The target is the protein required for attachment to host cells from Methylacidiphilum, possibly just one domain of it.

Target sequence: MRLDIIIVADLGQIKAFKVIRDELTAHSHVQLIDDQIIEMGRKKLKDIDTDKQGEFAVVSYPLTGERSVGERHNEKLEIRRKLICELSKIIGQIIKKYNPSAWALSATAEILPRIIENLDQATKKNLIKTIPADLTKIDKTEILQRFGVK

Starting binder: PPLTPEERADIRERLSDLREQYAQFIGFYKKFRARLEADPGDEETAEIVAAVPSFLKNLRQRIAELEERLQ

In silico complex, binder last:
Amino acid sequence: MRLDIIIVADLGQIKAFKVIRDELTAHSHVQLIDDQIIEMGRKKLKDIDTDKQGEFAVVSYPLTGERSVGERHNEKLEIRRKLICELSKIIGQIIKKYNPSAWALSATAEILPRIIENLDQATKKNLIKTIPADLTKIDKTEILQRFGVK
Amino acid sequence: PPLTPEERADIRERLSDLREQYAQFIGFYKKFRARLEADPGDEETAEIVAAVPSFLKNLRQRIAELEERLQ
């Protein structure tokens, strides 16, 4: 199975790799062509935790932590929704830029279908493999093996 | 134009991968549905569950398209 581009993503990072075949050795390699940190999402999640602890001393106010917990839960959900949309946008931009004839995507099962749902039909057309795992931290020397590229 | 033996082998390999992905996500769907049933107020799990049917439908469509090419 031939792949031109491999994208690995989680809520904090996207990495894109170009698959390059060495005709002399008949081995394939990957070259990192994009690596983006999703700064805004991570900062906002971190700020929510900090605001609870440091900003208010209003710890005296939420004697019933249930209201405070519910507000933080809803806020985290909205941030995650925005991050998934942002991931889909960045993936779409990468695919439009490189226009691969075959590409693959990894992300956890919790977010992978949601990312793909936001992609347009032209982008989805050549998505031939998905892996429901967070592979953003594995070594690039292991990427090809994980995607089954020969 | 008729498919070469190499093209047919590639399509069969892609079909095998797509069918494996379909089975895998059926399993995830059952897992997420069970989680939502145990905690109906879990909005994040509800959003996960809501997105999987469209993804599965896309996989079935692509499988059908490749199966048609082999005929």

All structures here are computed, and their implications for binding are predictions that no experiment has checked.

How does E13M/F32E compare with the reference, the best design so far, which for now is the starting binder? In the binder's first helix, Glu13 hydrogen-bonds to the backbone of target Met1, and Phe32 rests against target Ala109 and Glu110.

Prediction: It probably underperforms the reference. Neither new residue keeps a lasting contact, and binder Phe28 shifts from target Pro132 toward Glu110. Putting an acid near Glu110 may be unfavorable, but the paired replacements cannot be judged separately.

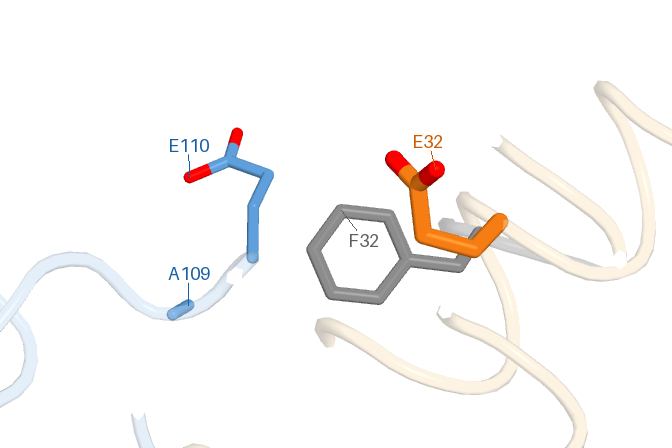
F32E beside target Ala109 and Glu110, with the old side chain gray, the new one orange and target residues blue. Throughout, dashed lines are the polar contacts of just the one model drawn; the text counts only contacts that most of the models share.

Does F25S strengthen the binder's hold? Phe25, in the first helix, sits against a nonpolar target patch of Ala109, Leu112, Pro113 and Pro132.

Prediction: No, modeled binding gets much weaker. Serine loses touch with the patch, probably because it is too small and polar to cover that surface.

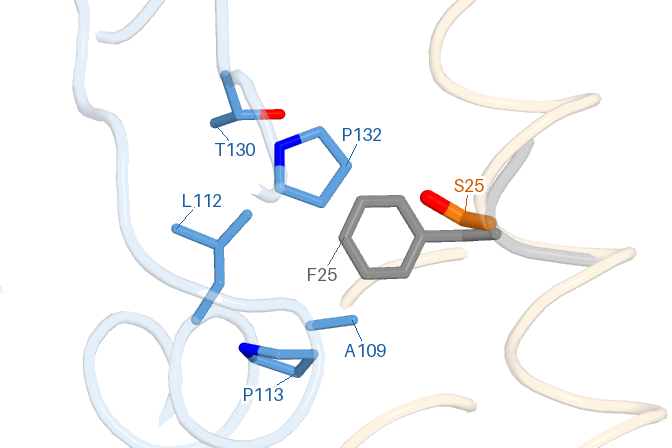
F25S with target Ala109, Leu112, Pro113 and Pro132.

Does F55R hurt or help? Phe55, in the binder's second helix, lies against target Pro113 and Ile116.

Prediction: It hurts badly. The mutant cannot be placed reliably on the target, so its contacts are unknown. A flexible, charged side chain is plausibly a poor substitute for a ring on this hydrophobic surface.

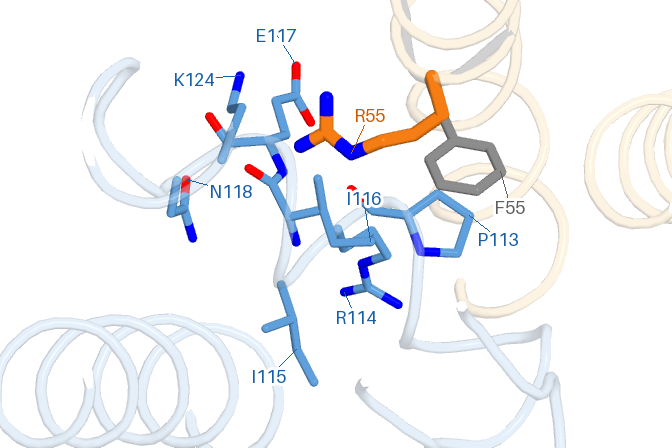
F55R overlaid on the earlier design's pose, near target Pro113, Arg114 and Ile116.

What does E13D do to the binder? It shortens the acid that reaches target Met1.

Prediction: It probably matches the reference, which stays unchanged. Asp13 no longer holds on to Met1, so that contact appears dispensable. This hints that F32E was the costly half of the first mutant, without proving it.

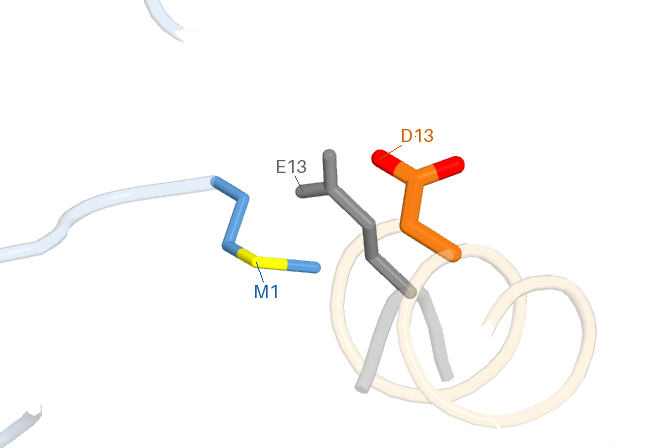
E13D with target Met1.

Does E47T tighten binding? Glu47, in the second helix, forms salt bridges with target Arg81 and Arg114.

Prediction: No, expected binding falls sharply, and the model finds no convincing arrangement for the complex. Threonine is short and neutral, so it likely leaves both arginines without their acidic partner.

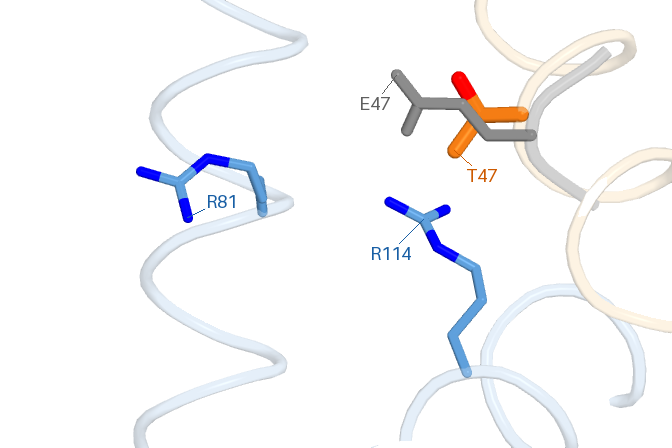
E47T with target Arg81 and Arg114.

Is R62F a help or a hindrance? Arg62, late in the second helix, hydrogen-bonds to the backbone of target Leu127.

Prediction: A hindrance. Phenylalanine only grazes target Lys124, Lys125 and Leu127. It cannot donate a side-chain hydrogen bond, and seems to gain too little packing to compensate.

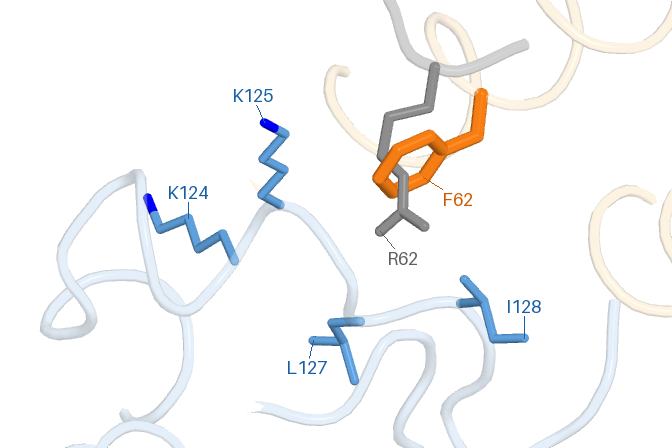
R62F near target Lys124, Lys125 and Leu127.

How does F25Y/R62P measure up? It alters both the binder's ring on the nonpolar patch and its arginine bonded to target Leu127.

Prediction: It probably falls far below the reference. Tyr25 keeps target Leu112, Pro113 and Pro132 but loses Ala109, while Pro62 makes no lasting contact. The salt bridge from binder Asp17 to target Lys129 also disappears. Proline may distort the helix, though either replacement could contribute.

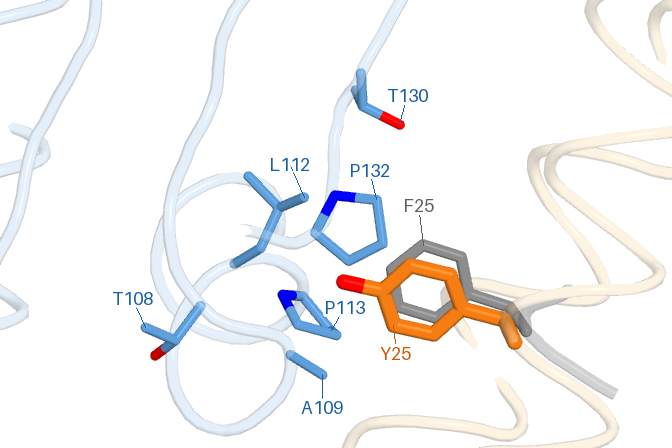
F25Y with target Ala109, Leu112, Pro113 and Pro132.

Does F25I improve the grip? It exchanges the ring lying on target Ala109, Leu112, Pro113 and Pro132 for a branched hydrophobic side chain.

Prediction: No, computed binding is much weaker. Ile25 retains only Pro132, and a new hydrogen bond from binder Arg62 to the backbone of target Lys124 does not rescue it. Hydrophobicity alone seems insufficient without the ring's reach and flat shape.

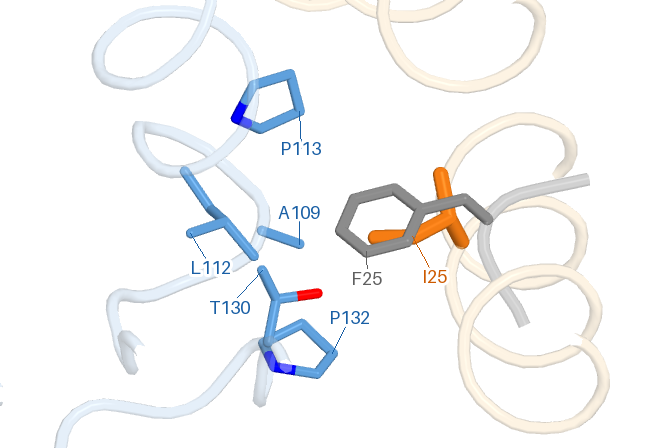
F25I with target Ala109, Leu112, Pro113 and Pro132.

Does F28Y help or hurt? Phe28, one helical turn beyond Phe25, touches target Ala109 and Pro132.

Prediction: It hurts a great deal, leaving the binder's position uncertain. The added hydroxyl might be crowded or lack a polar partner, but there are no trustworthy contacts to confirm this.

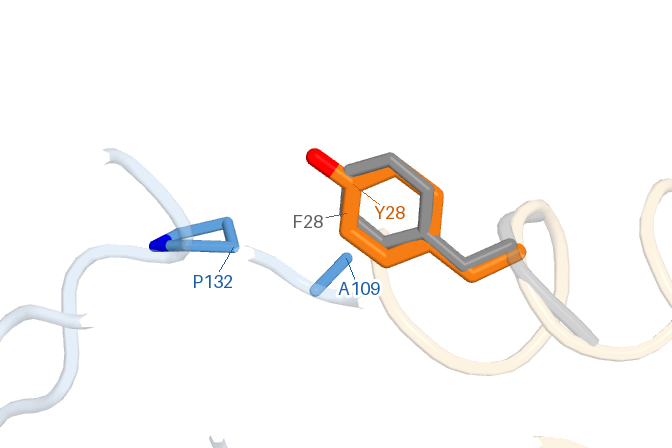
F28Y overlaid on the earlier design's pose, beside target Ala109 and Pro132.

How does R14H affect the binder? Arg14, in the first helix, only brushes target Ile128.

Prediction: It probably outperforms the reference, and takes its place. His14 settles against Ile128, and binder Asp10 gains a hydrogen bond to the backbone of target Met1. A compact, mostly neutral ring may suit isoleucine better than a long, charged side chain does.

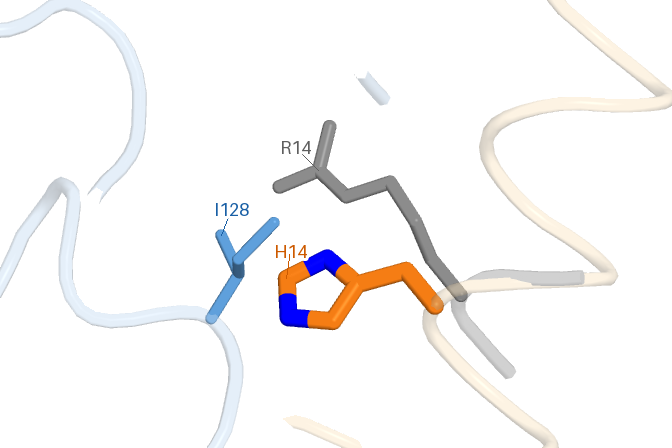
R14H with target Ile128.

Does F25Y on its own strengthen binding, with His14 now in place? Phe25 still covers target Ala109, Leu112, Pro113 and Pro132.

Prediction: No, modeled binding weakens. Tyrosine again loses Ala109 while keeping the rest. With the serine and isoleucine results, this suggests a site that favors a full ring without a polar tip.

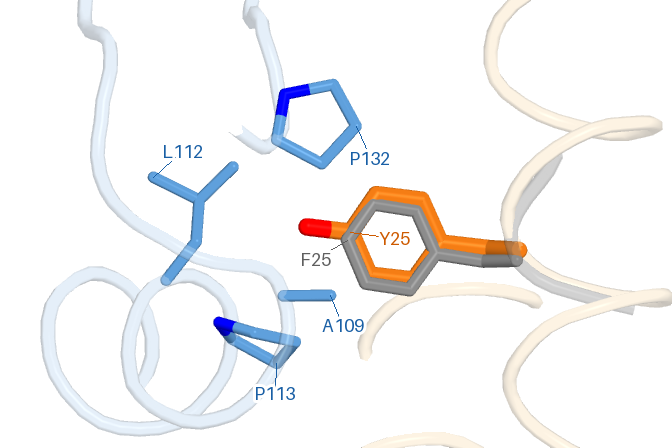
F25Y with target Ala109, Leu112, Pro113 and Pro132.

Does E44D work for or against binding? Glu44, in the second helix, leans on target Leu77 and Arg80 and forms a salt bridge with the latter.

Prediction: Against. Asp44 keeps Leu77 but loses Arg80, and binder Asp10 lets go of target Met1. The charge is unchanged, so the shorter reach is the likely problem.

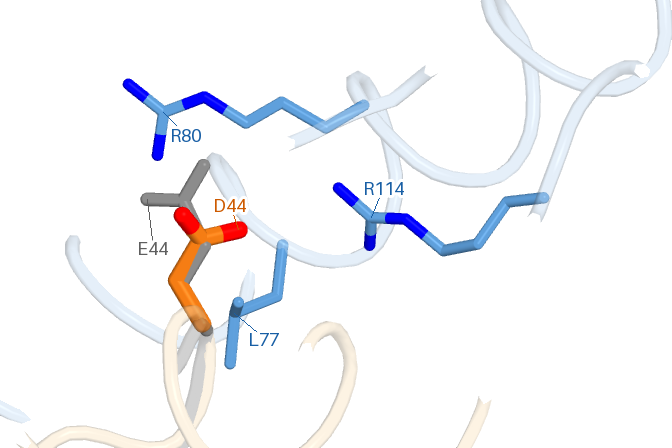
E44D with target Leu77, Arg80 and Arg114.

Where does Q21H/E44D stand against the reference? Gln21, in the first helix, touches target Lys129 and hydrogen-bonds to Thr130, while Glu44 pairs with target Arg80.

Prediction: Probably far behind, with no dependable binding geometry. E44D alone cost less, so histidine likely adds to the damage, perhaps by fitting poorly against the target's strand.

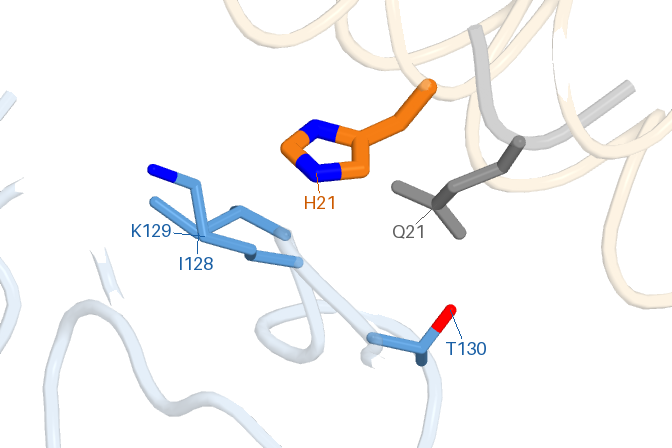
Q21H with target Ile128, Lys129 and Thr130.

Does F25I/E47D give a firmer hold? Phe25 covers the target's nonpolar patch, and Glu47 bridges target Arg81 and Arg114.

Prediction: No, the expected hold is much weaker. Ile25 merely skims target Leu112 and Pro132, whereas Asp47 keeps both salt bridges. Binder Gln21 gains a hydrogen bond to the backbone of target Ile128 and binder Val52 meets Pro113, but Asp10 loses Met1. F25I was already very costly alone, so the effect of aspartate remains unresolved.

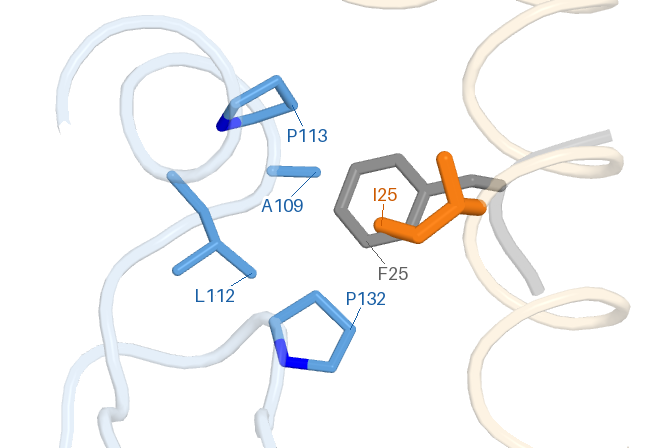
F25I with target Ala109, Leu112, Pro113 and Pro132.

Does N58F hurt or help? Asn58, in the second helix, has no consistent contact with the target.

Prediction: It helps, and the mutant becomes the reference, with His14 retained. Phe58 lies against target Lys124 and Leu127, probably adding buried surface, since lysine's carbon chain can support a ring too. Binder Arg62 bonds to the Lys124 backbone, and binder Glu44 switches its salt bridge from Arg80 to Arg114. The contacts of binder Asp10 with Met1 and Gln21 with Lys129 drop away.

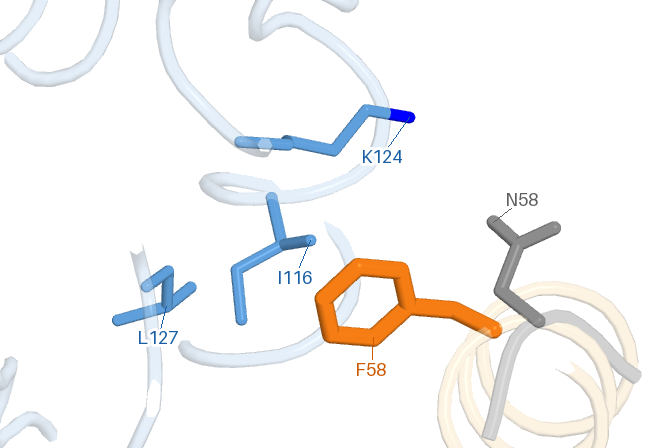
N58F with target Ile116, Lys124 and Leu127.

How does E47G compare with this reference? It removes the side chain that pairs with target Arg81 and Arg114.

Prediction: It probably does far worse. Gly47 hardly reaches Arg114, binder Glu44 swings back from Arg114 to Arg80, and binder Arg62 loses its bond to Lys124. Glycine may loosen the helix, but the missing negative charge would explain both this result and the threonine one.

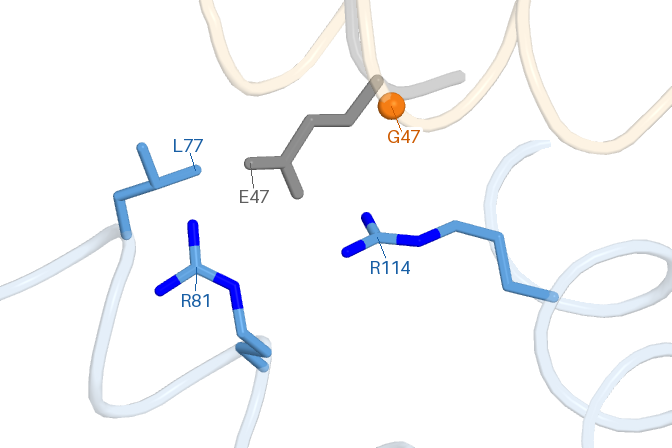
E47G with target Leu77, Arg81 and Arg114.

Does I26V strengthen binding? Ile26 neighbors Phe25 in the first helix but does not engage the target.

Prediction: No, computed binding stays roughly where it was, and the reference keeps isoleucine. Valine also stays clear of the target, so trimming a carbon here likely matters little.

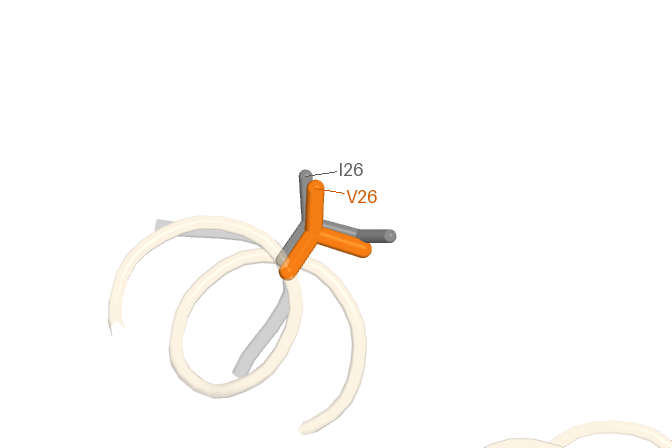
I26V, with no target residue near enough to be drawn.

Is D17A/Q21L helpful or harmful? In the first helix, Asp17 forms a salt bridge with target Lys129, and Gln21 hydrogen-bonds to the side chain and backbone of target Thr130.

Prediction: Helpful, and both replacements join His14 and Phe58 in the reference. Ala17 touches target Ile128, and Leu21 spreads across Ile128, Lys129 and Thr130. Binder Asp10 and Glu13 gain contact with Met1, while His14 leaves Ile128 and Phe25 loses Ala109. Nonpolar cover for this stretch seems to outweigh the lost polar bonds, although neither replacement can be credited alone.

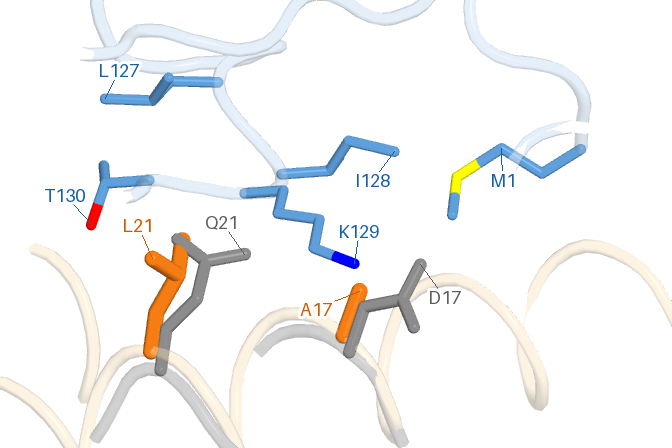
D17A/Q21L near target Ile128, Lys129 and Thr130, with the old binder overlaid on the new pose.

What is the effect of R35Q? Arg35, late in the first helix, forms a salt bridge with target Glu110.

Prediction: It probably matches the reference, so arginine stays. Gln35 makes no lasting contact, suggesting that this bridge adds little, perhaps because water competes for its charges.

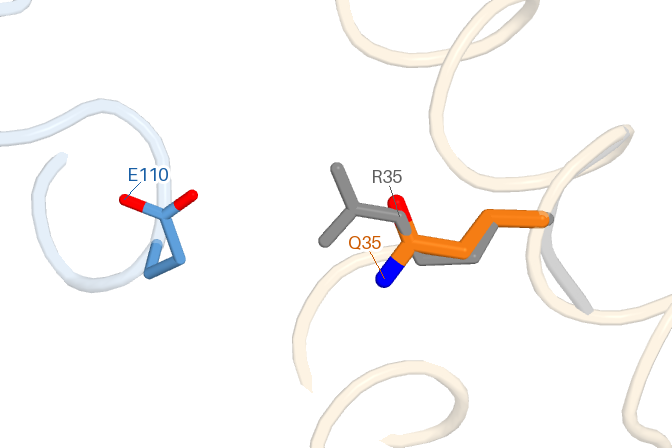
R35Q with target Glu110.

The best design overall carries R14H/D17A/Q21L/N58F. It is predicted to bind far better than the starting binder, and its interface is modeled with confidence.

Final binder: PPLTPEERADIREHLSALRELYAQFIGFYKKFRARLEADPGDEETAEIVAAVPSFLKFLRQRIAELEERLQ

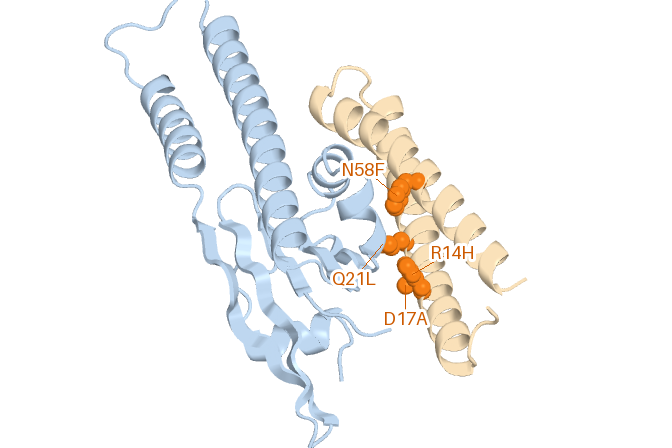
The final complex, with the target pale blue, the binder pale orange and the side chains that differ from the start as orange spheres.

The predictions favor a binder that covers the target's nonpolar surface around Ala109, Leu112, Pro113, Ile116 and Pro132 with phenylalanines at positions 25, 28 and 55. Phe32 borders this area, though it was never replaced alone. Another phenylalanine at 58 extends the coverage, meeting target Gln121, Lys124 and Lys125 in the final model. Around target Ile128 to Thr130, alanine at 17 and leucine at 21 are favored as a pair. Histidine is preferred to arginine at 14, and ends up against target Met1.

The target's Arg80, Arg81 and Arg114 call for acids, with a negative charge at binder position 47 and the full length of glutamate at 44. Arginine is preferred to phenylalanine at 62, while positions 13, 26 and 35 tolerate the mild changes tried there alone. The models argue against shrinking the ring at 25, adding a hydroxyl at 25 or 28, putting a positive charge at 55, shortening the acid at 44 or removing it at 47.